# Changes to a nanobody against a Helicobacter DNA repair methyltransferase

The target, Helicobacter methylated-DNA--protein-cysteine methyltransferase: MKSNSSQSHWTTYQSPLGILFLEFKNGYLTQLCFQDKSAFYKEFLPHPHCCSSTPQYNALTQTLLWLESYFQGQIPSFLPPLLLGGSRFEKEVWEILLDIPYGKTMSYGQIAKHIAQSREIPKMSAQAVGMAASRNKIAIIIPCHRVIGKDGNLRGYAGGLDKKIELLKLEGILR

The starting nanobody: QVQLQESGGGLVQPGGSLRLSCAASGTVVNLLYMGWYRQAPGKERELVASILGANYDRYAESVEGRFTISRDNVKNTLYLQMNSLKPEDTAMYYCRDGVRDSWGQGTQVTVSS

Predicted complex (target, then binder):
């Protein structure tokens, strides 16, 4: 008898900026987002030996280590196993976001120009880039909070502008 | 700290094939964000191909359909299969670890008739 083949596993992480919801599928991190006003249940209890060898536990352990390092003000030197849920264009945008260094920013227009150059086309819509960035499923690790308007306007953030402001303060971009 | 060593470059005729390898060593956790870049004389370094996470790879328009990026996490090795090579593919090819922003020293690919 076989169980359902592909199952999601969920847990929460208490960050200095609020509770994060973590979702794992097939040994990969698939979602990381702020969850205000939601009830959370730990679905995983890390066990040092037996749980470290399962795909979901390994991704959980690496994600927790990443988050601990980040919130201590360090720049993590690894990437948890990710599985990206989105269109091909969205993934292209998210890859560019990942390249934005800690403590630095890019504008939507700069990202659009990068894509246009990479694709060898005359122009790419900054609004389309903004929509793709807003659909990022893996907050913080894919750093969509590092994208701001050319005029310094924060625009928006899927977790709310208060979280974007706090992340930017953590990274020394804002005071 | 990660160290990246490219190999497999060389001289090849137009239409030929090469397979580049990039061996990663040192403190390597995984090869989840890796890429191949190239730089021809007098030009800026440009992306050739990248691989991100479990399910995303991207190619420069000029090489799409001819080149294939892949990785072997057991051997900690990144590959670039280069088919239907053209003279404009002549360049120094570099491996990059995108997480650490670390680069190899490069391997020369020369495509000439």
């Amino acid at each position: 008898m076989k169980s359902n083949s592909s199952q999601s596993h969920w847990t929460t992480y208490q960050s200095p900026l609020g509770i994060l919801f973590l979702e794992f599928k097939n040994g990969y991190l698939t979602q990381l987002c702020f969850q205000d006003k939601s009830a959370f249940y730990k679905e995983f209890l890390p066990h040092p030996h037996c749980c470290s060898s399962t795909p979901q536990y390994n991704a959980l352990t690496q994600t927790l280590l990443w988050l601990e390092s980040y919130f201590q003000g360090q720049i993590p030197s690894f990437l948890p196993p990710l599985l990206l849920g989105g269109s091909r264009f969205e993934k292209e945008v998210w890859e560019i976001l990942l390249d934005i260094p800690y403590g630095k920013t890019m504008s939507y227009g700069q990202i659009a120009k990068h894509i246009a150059q990479s694709r060898e086309i005359p122009k790419m819509s900054a609004q389309a880039v903004g929509m793709a960035a807003s659909r990022n499923k893996i907050a913080i690790i894919i750093p969509c909070h590092r994208v701001i308007g050319k005029d310094g306007n924060l625009r928006g953030y899927a977790g709310g502008l208060d979280k974007k402001i706090e992340l930017l303060k953590l990274e020394g971009i804002l005071r | 700290q990660v160290q990246l060593q490219e190999s497999g470059g060389g001289l090849v005729q137009p239409g030929g094939s090469l397979r580049l390898s990039c061996a990663a060593s040192g403190t390597v956790v995984n090869l989840l964000y890796m890429g191949w870049y190239r730089q021809a004389p007098g030009k800026e370094r440009e992306l050739v191909a990248s691989i991100l996470g479990a399910n995303y790879d991207r190619y420069a328009e000029s090489v799409e359909g001819r080149f294939t990026i892949s990785r072997d996490n057991v051997k900690n090795t990144l590959y670039l299969q280069m088919n239907s090579l053209k003279p404009e593919d002549t360049a120094m090819y570099y491996c990059r670890d995108g997480v650490r922003d670390s680069w190899g020293q490069g391997t020369q690919v020369t495509v000439s008739s």

The site comprised a target loop from Pro76 to Gly85, rich in leucine and proline, and a neighbouring helix bearing Arg88, Lys91, Glu92, Glu95, Leu98 and Asp99. Numbering is sequential along each chain and follows no antibody scheme. All structures and binding outcomes here were computed, not measured.

## Tyrosine in place of Asp57

The backbone of Asp57, in the binder's CDR2, hydrogen-bonded to target Arg88. With tyrosine here, the nanobody was predicted to bind less strongly than the start. Tyrosine found no steady contact, and a new salt bridge from binder Glu64 to Arg88 apparently did not compensate.

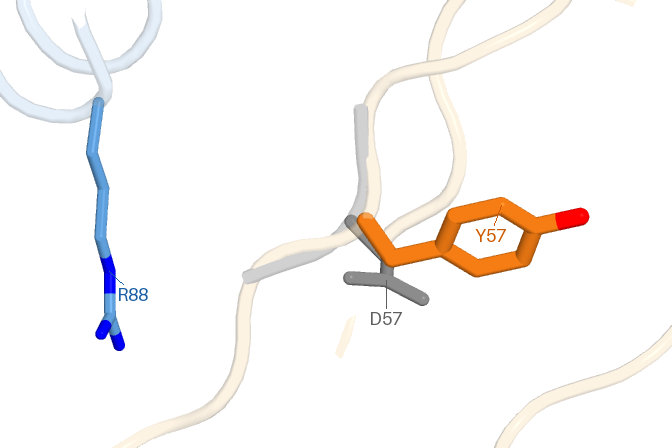
Tyrosine (orange) in place of Asp57 (gray), with target Arg88 (blue). Only one of the repeated predictions is pictured each time, with dashes for its possible hydrogen bonds; the text goes by what most predictions agree on, which may be fewer bonds.

## Phenylalanine in place of Gly53, lysine in place of Arg100

Gly53 in CDR2 grazed target Leu82, while Arg100 in CDR3 hydrogen-bonded to the backbone of target Ser77. Together, the changes were expected to make binding far weaker. No reliable complex emerged. A ring may not fit where glycine sat, but neither change was tested alone.

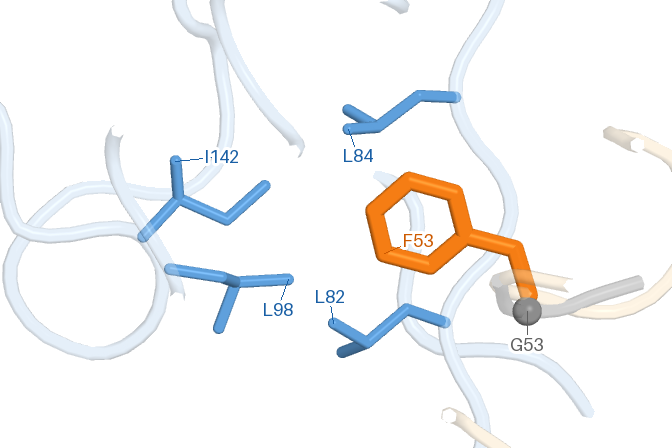
Phenylalanine in place of Gly53, with target Leu82, Leu84, Leu98 and Ile142.

## Aspartate in place of Asn55, phenylalanine in place of Tyr56

In CDR2, Asn55 lay against target Leu83 and Leu84, hydrogen-bonding to the latter's backbone. Tyr56 rested on target Lys91, Glu92 and Glu95 and bonded to the Glu92 backbone. According to the prediction, this variant bound better, and it became the best design so far.

Aspartate kept the old contacts and added hydrogen bonds to target Gly85 and Lys91, plus a salt bridge with that lysine. Phenylalanine preserved the ring's packing without the hydrogen bond, and binder Glu64 paired with target Arg88. Either change could have supplied the gain.

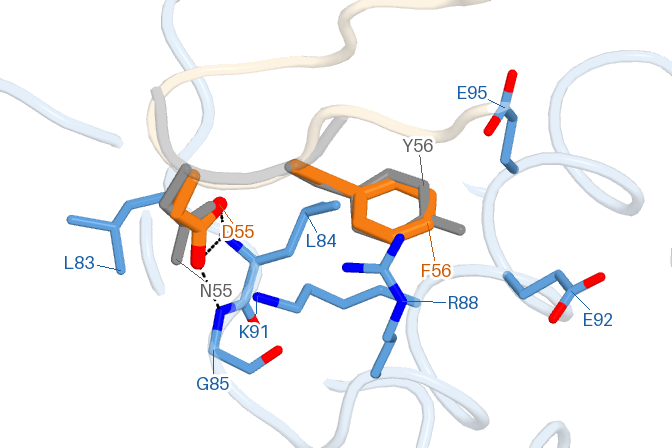
Aspartate in place of Asn55 and phenylalanine in place of Tyr56, with target Leu84, Gly85, Lys91, Glu92 and Glu95.

## Phenylalanine in place of Gly98

Gly98 in CDR3 made only glancing contact with target Asp99. With phenylalanine, the binder was predicted to hold far less strongly and could not be placed with confidence. The ring may have crowded the helix, or CDR3 may have needed glycine's flexibility.

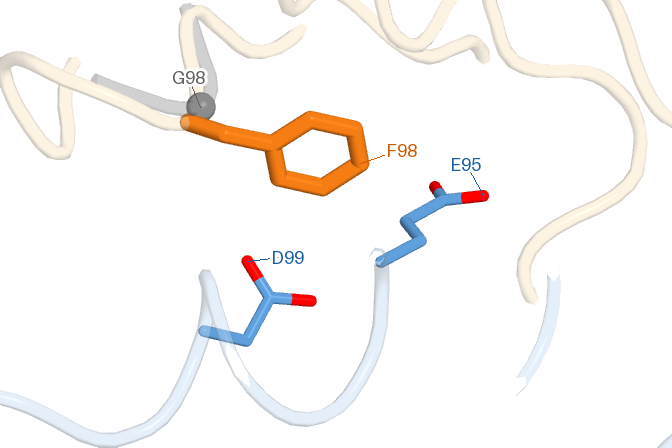
Phenylalanine in place of Gly98, overlaid on the earlier pose, with target Glu95 and Asp99.

## Lysine in place of Ser50, glutamate in place of Phe56

Ser50 in CDR2 hydrogen-bonded to target Glu95, and Phe56 covered target Lys91, Glu92 and Glu95. The pair of changes was expected to weaken binding greatly. No dependable arrangement was found. Glutamate beside two target glutamates could have been repelled, though lysine's length might also have hurt.

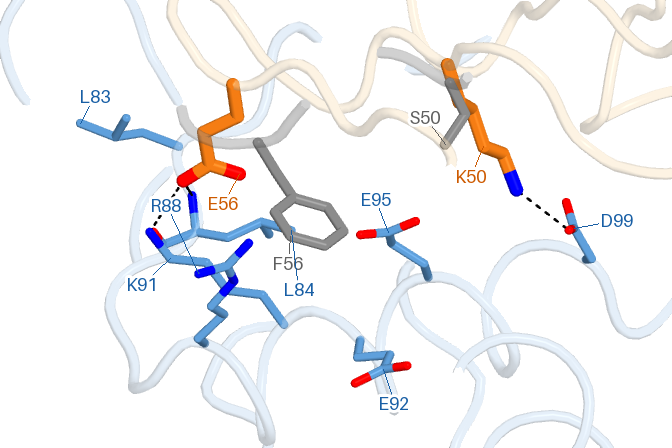
Lysine in place of Ser50 and glutamate in place of Phe56, with target Lys91, Glu92, Glu95 and Asp99.

## Asparagine in place of Val28

Val28 in CDR1 had no lasting contact with the target. The prediction put this variant ahead of the best design so far, and the change was kept. Asparagine made no steady contact either, so the contacts did not explain the gain.

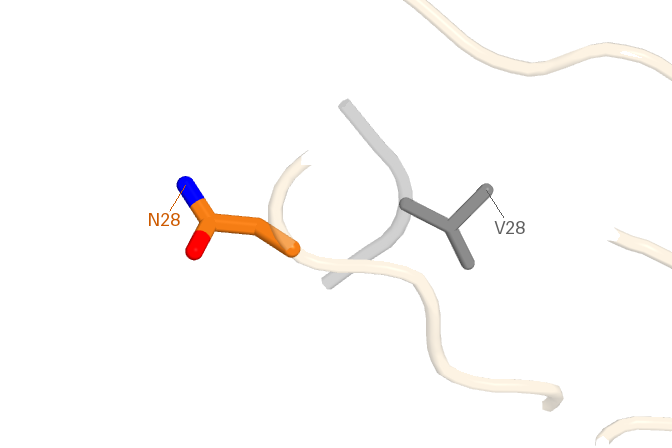
Asparagine in place of Val28, with no target residue near enough to draw.

## Glutamine in place of Phe56

The binder's Phe56 ring lay across Lys91, Glu92 and Glu95 of the target helix. With glutamine, predicted binding was far weaker, and no convincing complex formed. Charged residues have nonpolar stems, which a flat ring probably covered better than a flexible amide could.

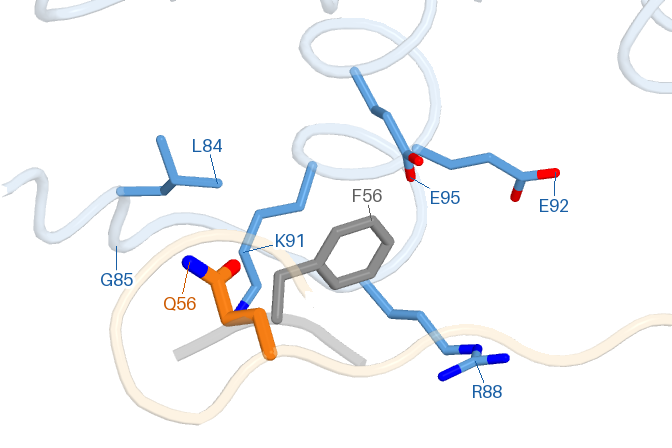
Glutamine in place of Phe56, overlaid on the earlier pose, with target Lys91, Glu92 and Glu95.

## Leucine in place of Asp57

By now, binder Asp57 only brushed target Arg88. Introducing leucine was expected to weaken binding. Like tyrosine, it found no steady partner, suggesting that a small, negative side chain suited the arginine's surroundings better than a bulkier neutral one.

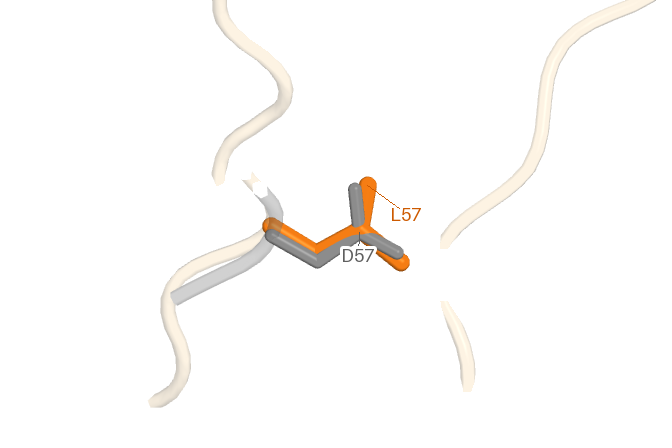
Leucine in place of Asp57, with no target residue near enough to draw.

## Isoleucine in place of Asp55, glutamine in place of Val99

Binder Asp55 linked the target's Leu83 to Gly85 stretch with Lys91, while Val99 in CDR3 sat against target Ser77, Phe78 and Leu79. This variant was computed to bind far worse. Its placement was uncertain. Losing polar bonds at one position, nonpolar packing at the other, or both could have been responsible.

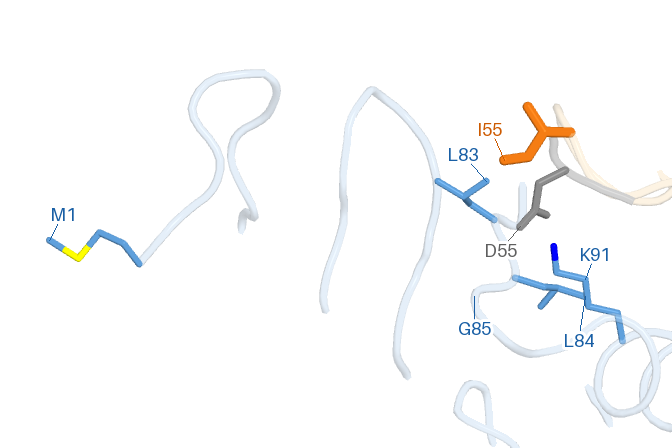
Isoleucine in place of Asp55, with target Leu83, Leu84, Gly85 and Lys91.

## Tryptophan in place of Ala54

Ala54 in CDR2 nestled against target Tyr28 and Leu83 and shared a backbone-to-backbone hydrogen bond with target Leu82. With tryptophan, the nanobody was predicted to bind far less strongly, without a trustworthy orientation. Such a bond needs a close approach, which the large ring probably prevented.

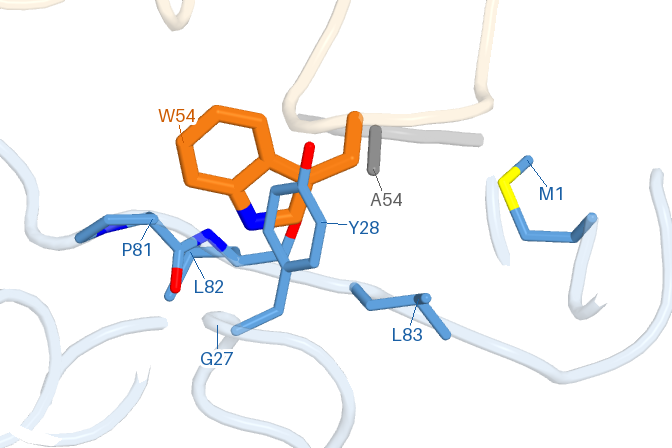
Tryptophan in place of Ala54, overlaid on the earlier pose, with target Tyr28, Leu82 and Leu83.

## Methionine in place of Asp55

Binder Asp55 bonded to the target backbone at Leu84 and Gly85 and paired with target Lys91. Methionine was expected to make binding much weaker. No reliable structure resulted, plausibly because a long, nonpolar side chain could not satisfy the loop's backbone groups.

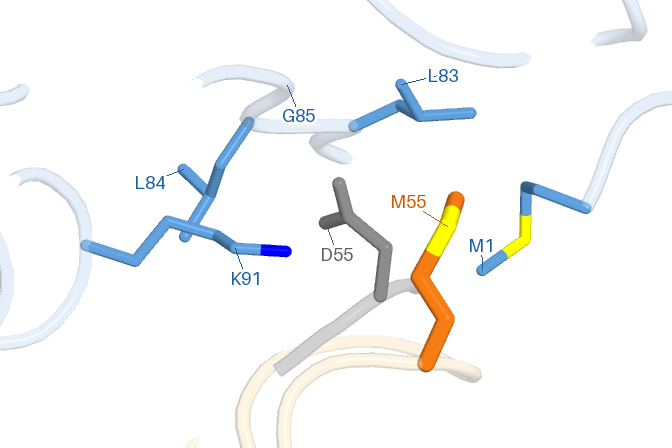
Methionine in place of Asp55, overlaid on the earlier pose, with target Leu84, Gly85 and Lys91.

## Isoleucine in place of Tyr33, asparagine in place of Asp55

Tyr33 in CDR1 lay against target Glu95, Leu98 and Asp99, hydrogen-bonding to both acids, while Asp55 held the target loop and Lys91. According to the prediction, this variant bound far worse, with no well-defined complex. Isoleucine lacks tyrosine's reach and hydroxyl, and asparagine lacks aspartate's charge, but this variant alone could not separate the effects.

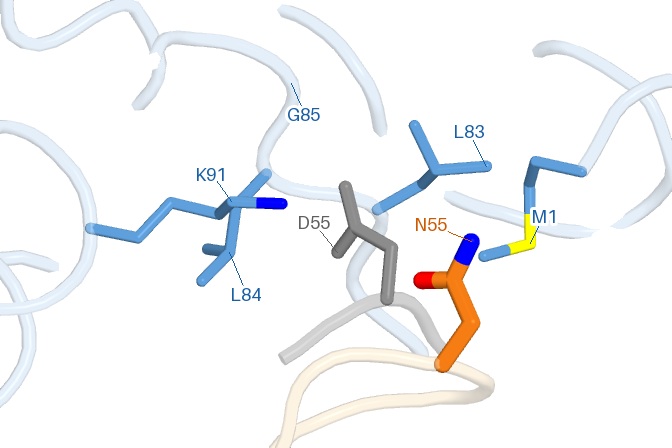
Asparagine in place of Asp55, overlaid on the earlier pose, with target Leu84, Gly85 and Lys91.

## Alanine in place of Arg58

Arg58 in CDR2 leaned on target Glu92, formed a salt bridge with Glu95 and hydrogen-bonded to Ser118. With alanine, modelled binding fell sharply and the binder's position became uncertain. This acidic patch probably needed a long, positive partner.

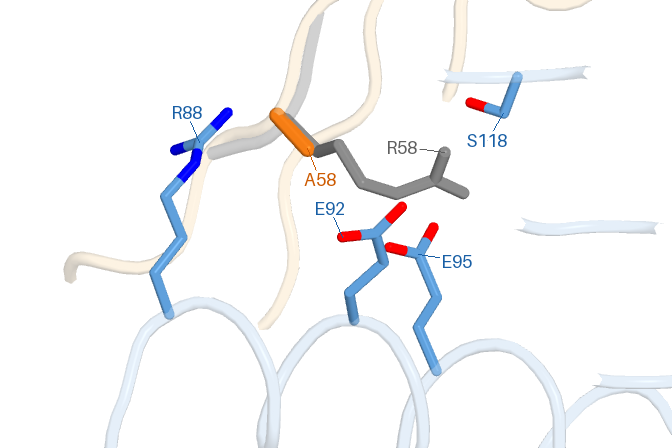
Alanine in place of Arg58, overlaid on the earlier pose, with target Glu92, Glu95 and Ser118.

## Glutamine in place of Leu32

Leu32 in CDR1 touched target Leu79 and Pro81. Glutamine was expected to tighten binding, and it was carried forward. It touched the same residues, so the contacts left the improvement unexplained.

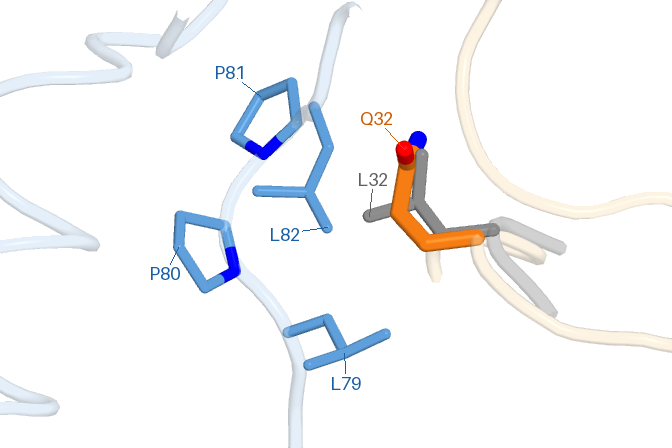
Glutamine in place of Leu32, with target Leu79 through Leu82.

## Asparagine in place of Asp55

Binder Asp55 still bonded to target Leu84, Gly85 and Lys91. The asparagine variant was predicted to bind about as well as the best design so far, and aspartate stayed.

Asparagine lost the salt bridge and the Gly85 bond but kept the other contacts, while binder Phe56 and Asp57 gained contacts with target Arg88. A short, polar side chain therefore seemed more important than charge. In hindsight, this pointed to Phe56 for the earlier paired gain, and to Ile33 for the loss when it accompanied asparagine.

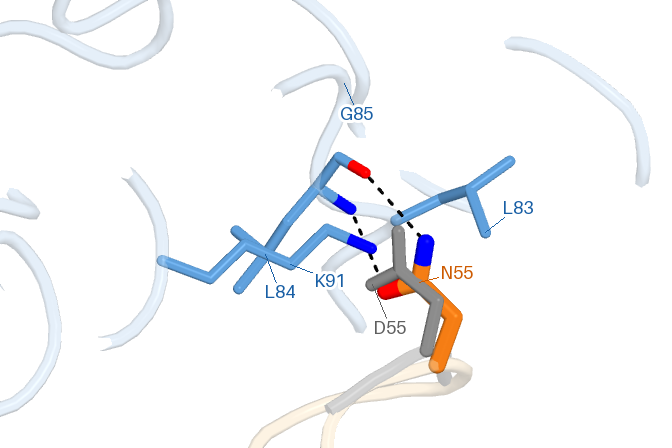
Asparagine in place of Asp55, with target Leu83, Leu84, Gly85 and Lys91.

## Arginine in place of Phe56

Binder Phe56 rested on target Lys91, Glu92 and Glu95. With arginine, the nanobody was predicted to bind far less strongly. Arginine made no lasting contact, the binder shifted, and its Tyr33 lost a hydrogen bond to target Glu95. Even beside two acids, positive charge apparently could not replace aromatic packing.

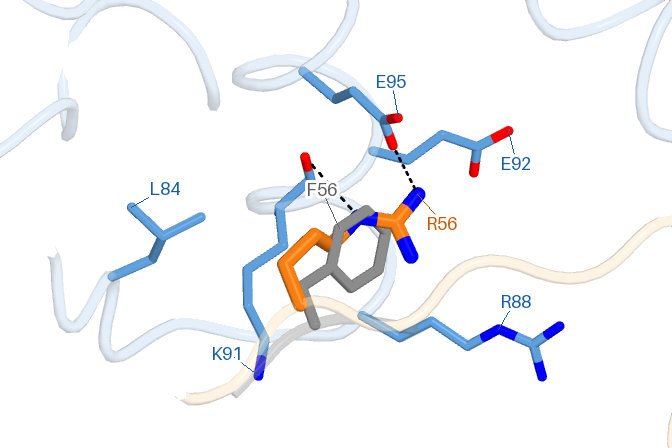
Arginine in place of Phe56, with target Arg88, Lys91, Glu92 and Glu95.

## Threonine in place of Arg100

Binder Arg100 touched target Ser77 and hydrogen-bonded to its backbone. Threonine was expected to make binding tighter, and it was kept. It touched Ser77 without the bond, while binder Phe56 and Asp57 gained contacts with target Arg88. The shorter side chain may have eased the fit, although the same Arg88 contacts had appeared before without benefit.

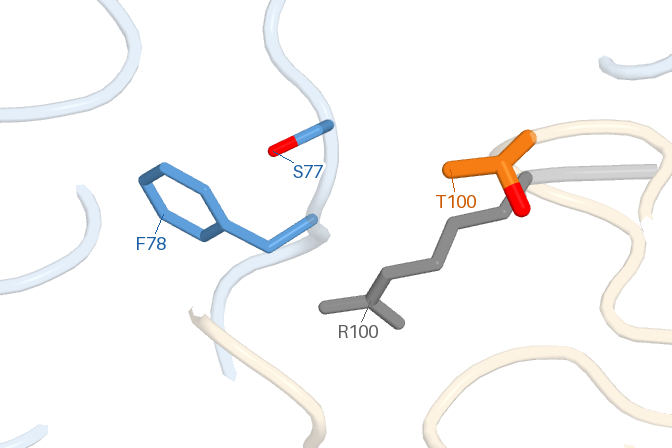
Threonine in place of Arg100, with target Ser77 and Phe78.

## Methionine in place of Asn30, glutamate in place of Arg58

Asn30 in CDR1 hydrogen-bonded to target Gln62 and the Leu79 backbone, while binder Arg58 met target Glu92 and Glu95. This variant was computed to bind far worse and gave no credible complex. Reversing the charge beside two acids was a likely cause, consistent with the alanine result, but losing Asn30's bonds may have contributed.

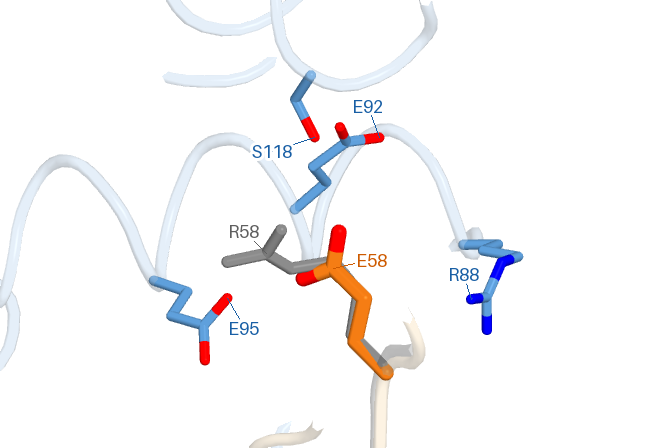
Glutamate in place of Arg58, overlaid on the earlier pose, with target Glu92, Glu95 and Ser118.

## The final design and what the target favors

The best design overall carried Asn28, Gln32, Asp55, Phe56 and Thr100. It was predicted to bind far better than the start, with a confidently modelled interface in which Asn28 now touched target Phe78.

Its sequence: QVQLQESGGGLVQPGGSLRLSCAASGTNVNLQYMGWYRQAPGKERELVASILGADFDRYAESVEGRFTISRDNVKNTLYLQMNSLKPEDTAMYYCRDGVTDSWGQGTQVTVSS

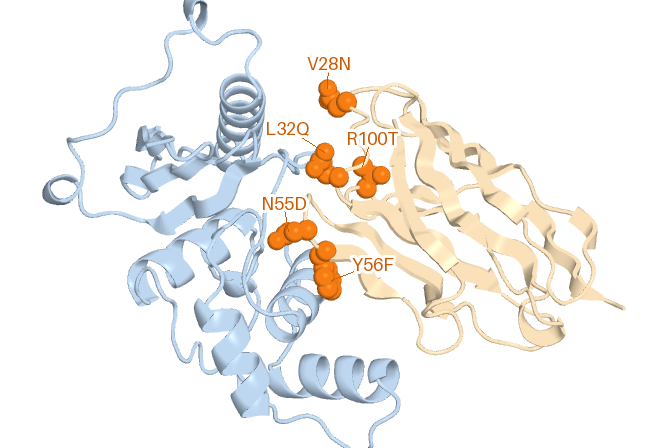
The final complex, with the target pale blue, the binder pale orange and the changed side chains as orange spheres.

The predictions favored an interface centred on the binder's CDR2: a small residue at 54, a short hydrogen-bonding one at 55 (aspartate or asparagine), an aromatic ring at 56, aspartate at 57 and arginine at 58. Less direct evidence supported tyrosine at 33. Along the target loop, they preferred polar residues at binder positions 28, 32 and 100. Binder Ser50, Leu52 and Arg96 also met the helix, but their individual contributions were untested.

The predictions argued against bulk at binder positions 54 and 98, and possibly 53, against hydrophobic replacements at 55 and 57, and against giving up the ring at 56 or the long, positive side chain at 58.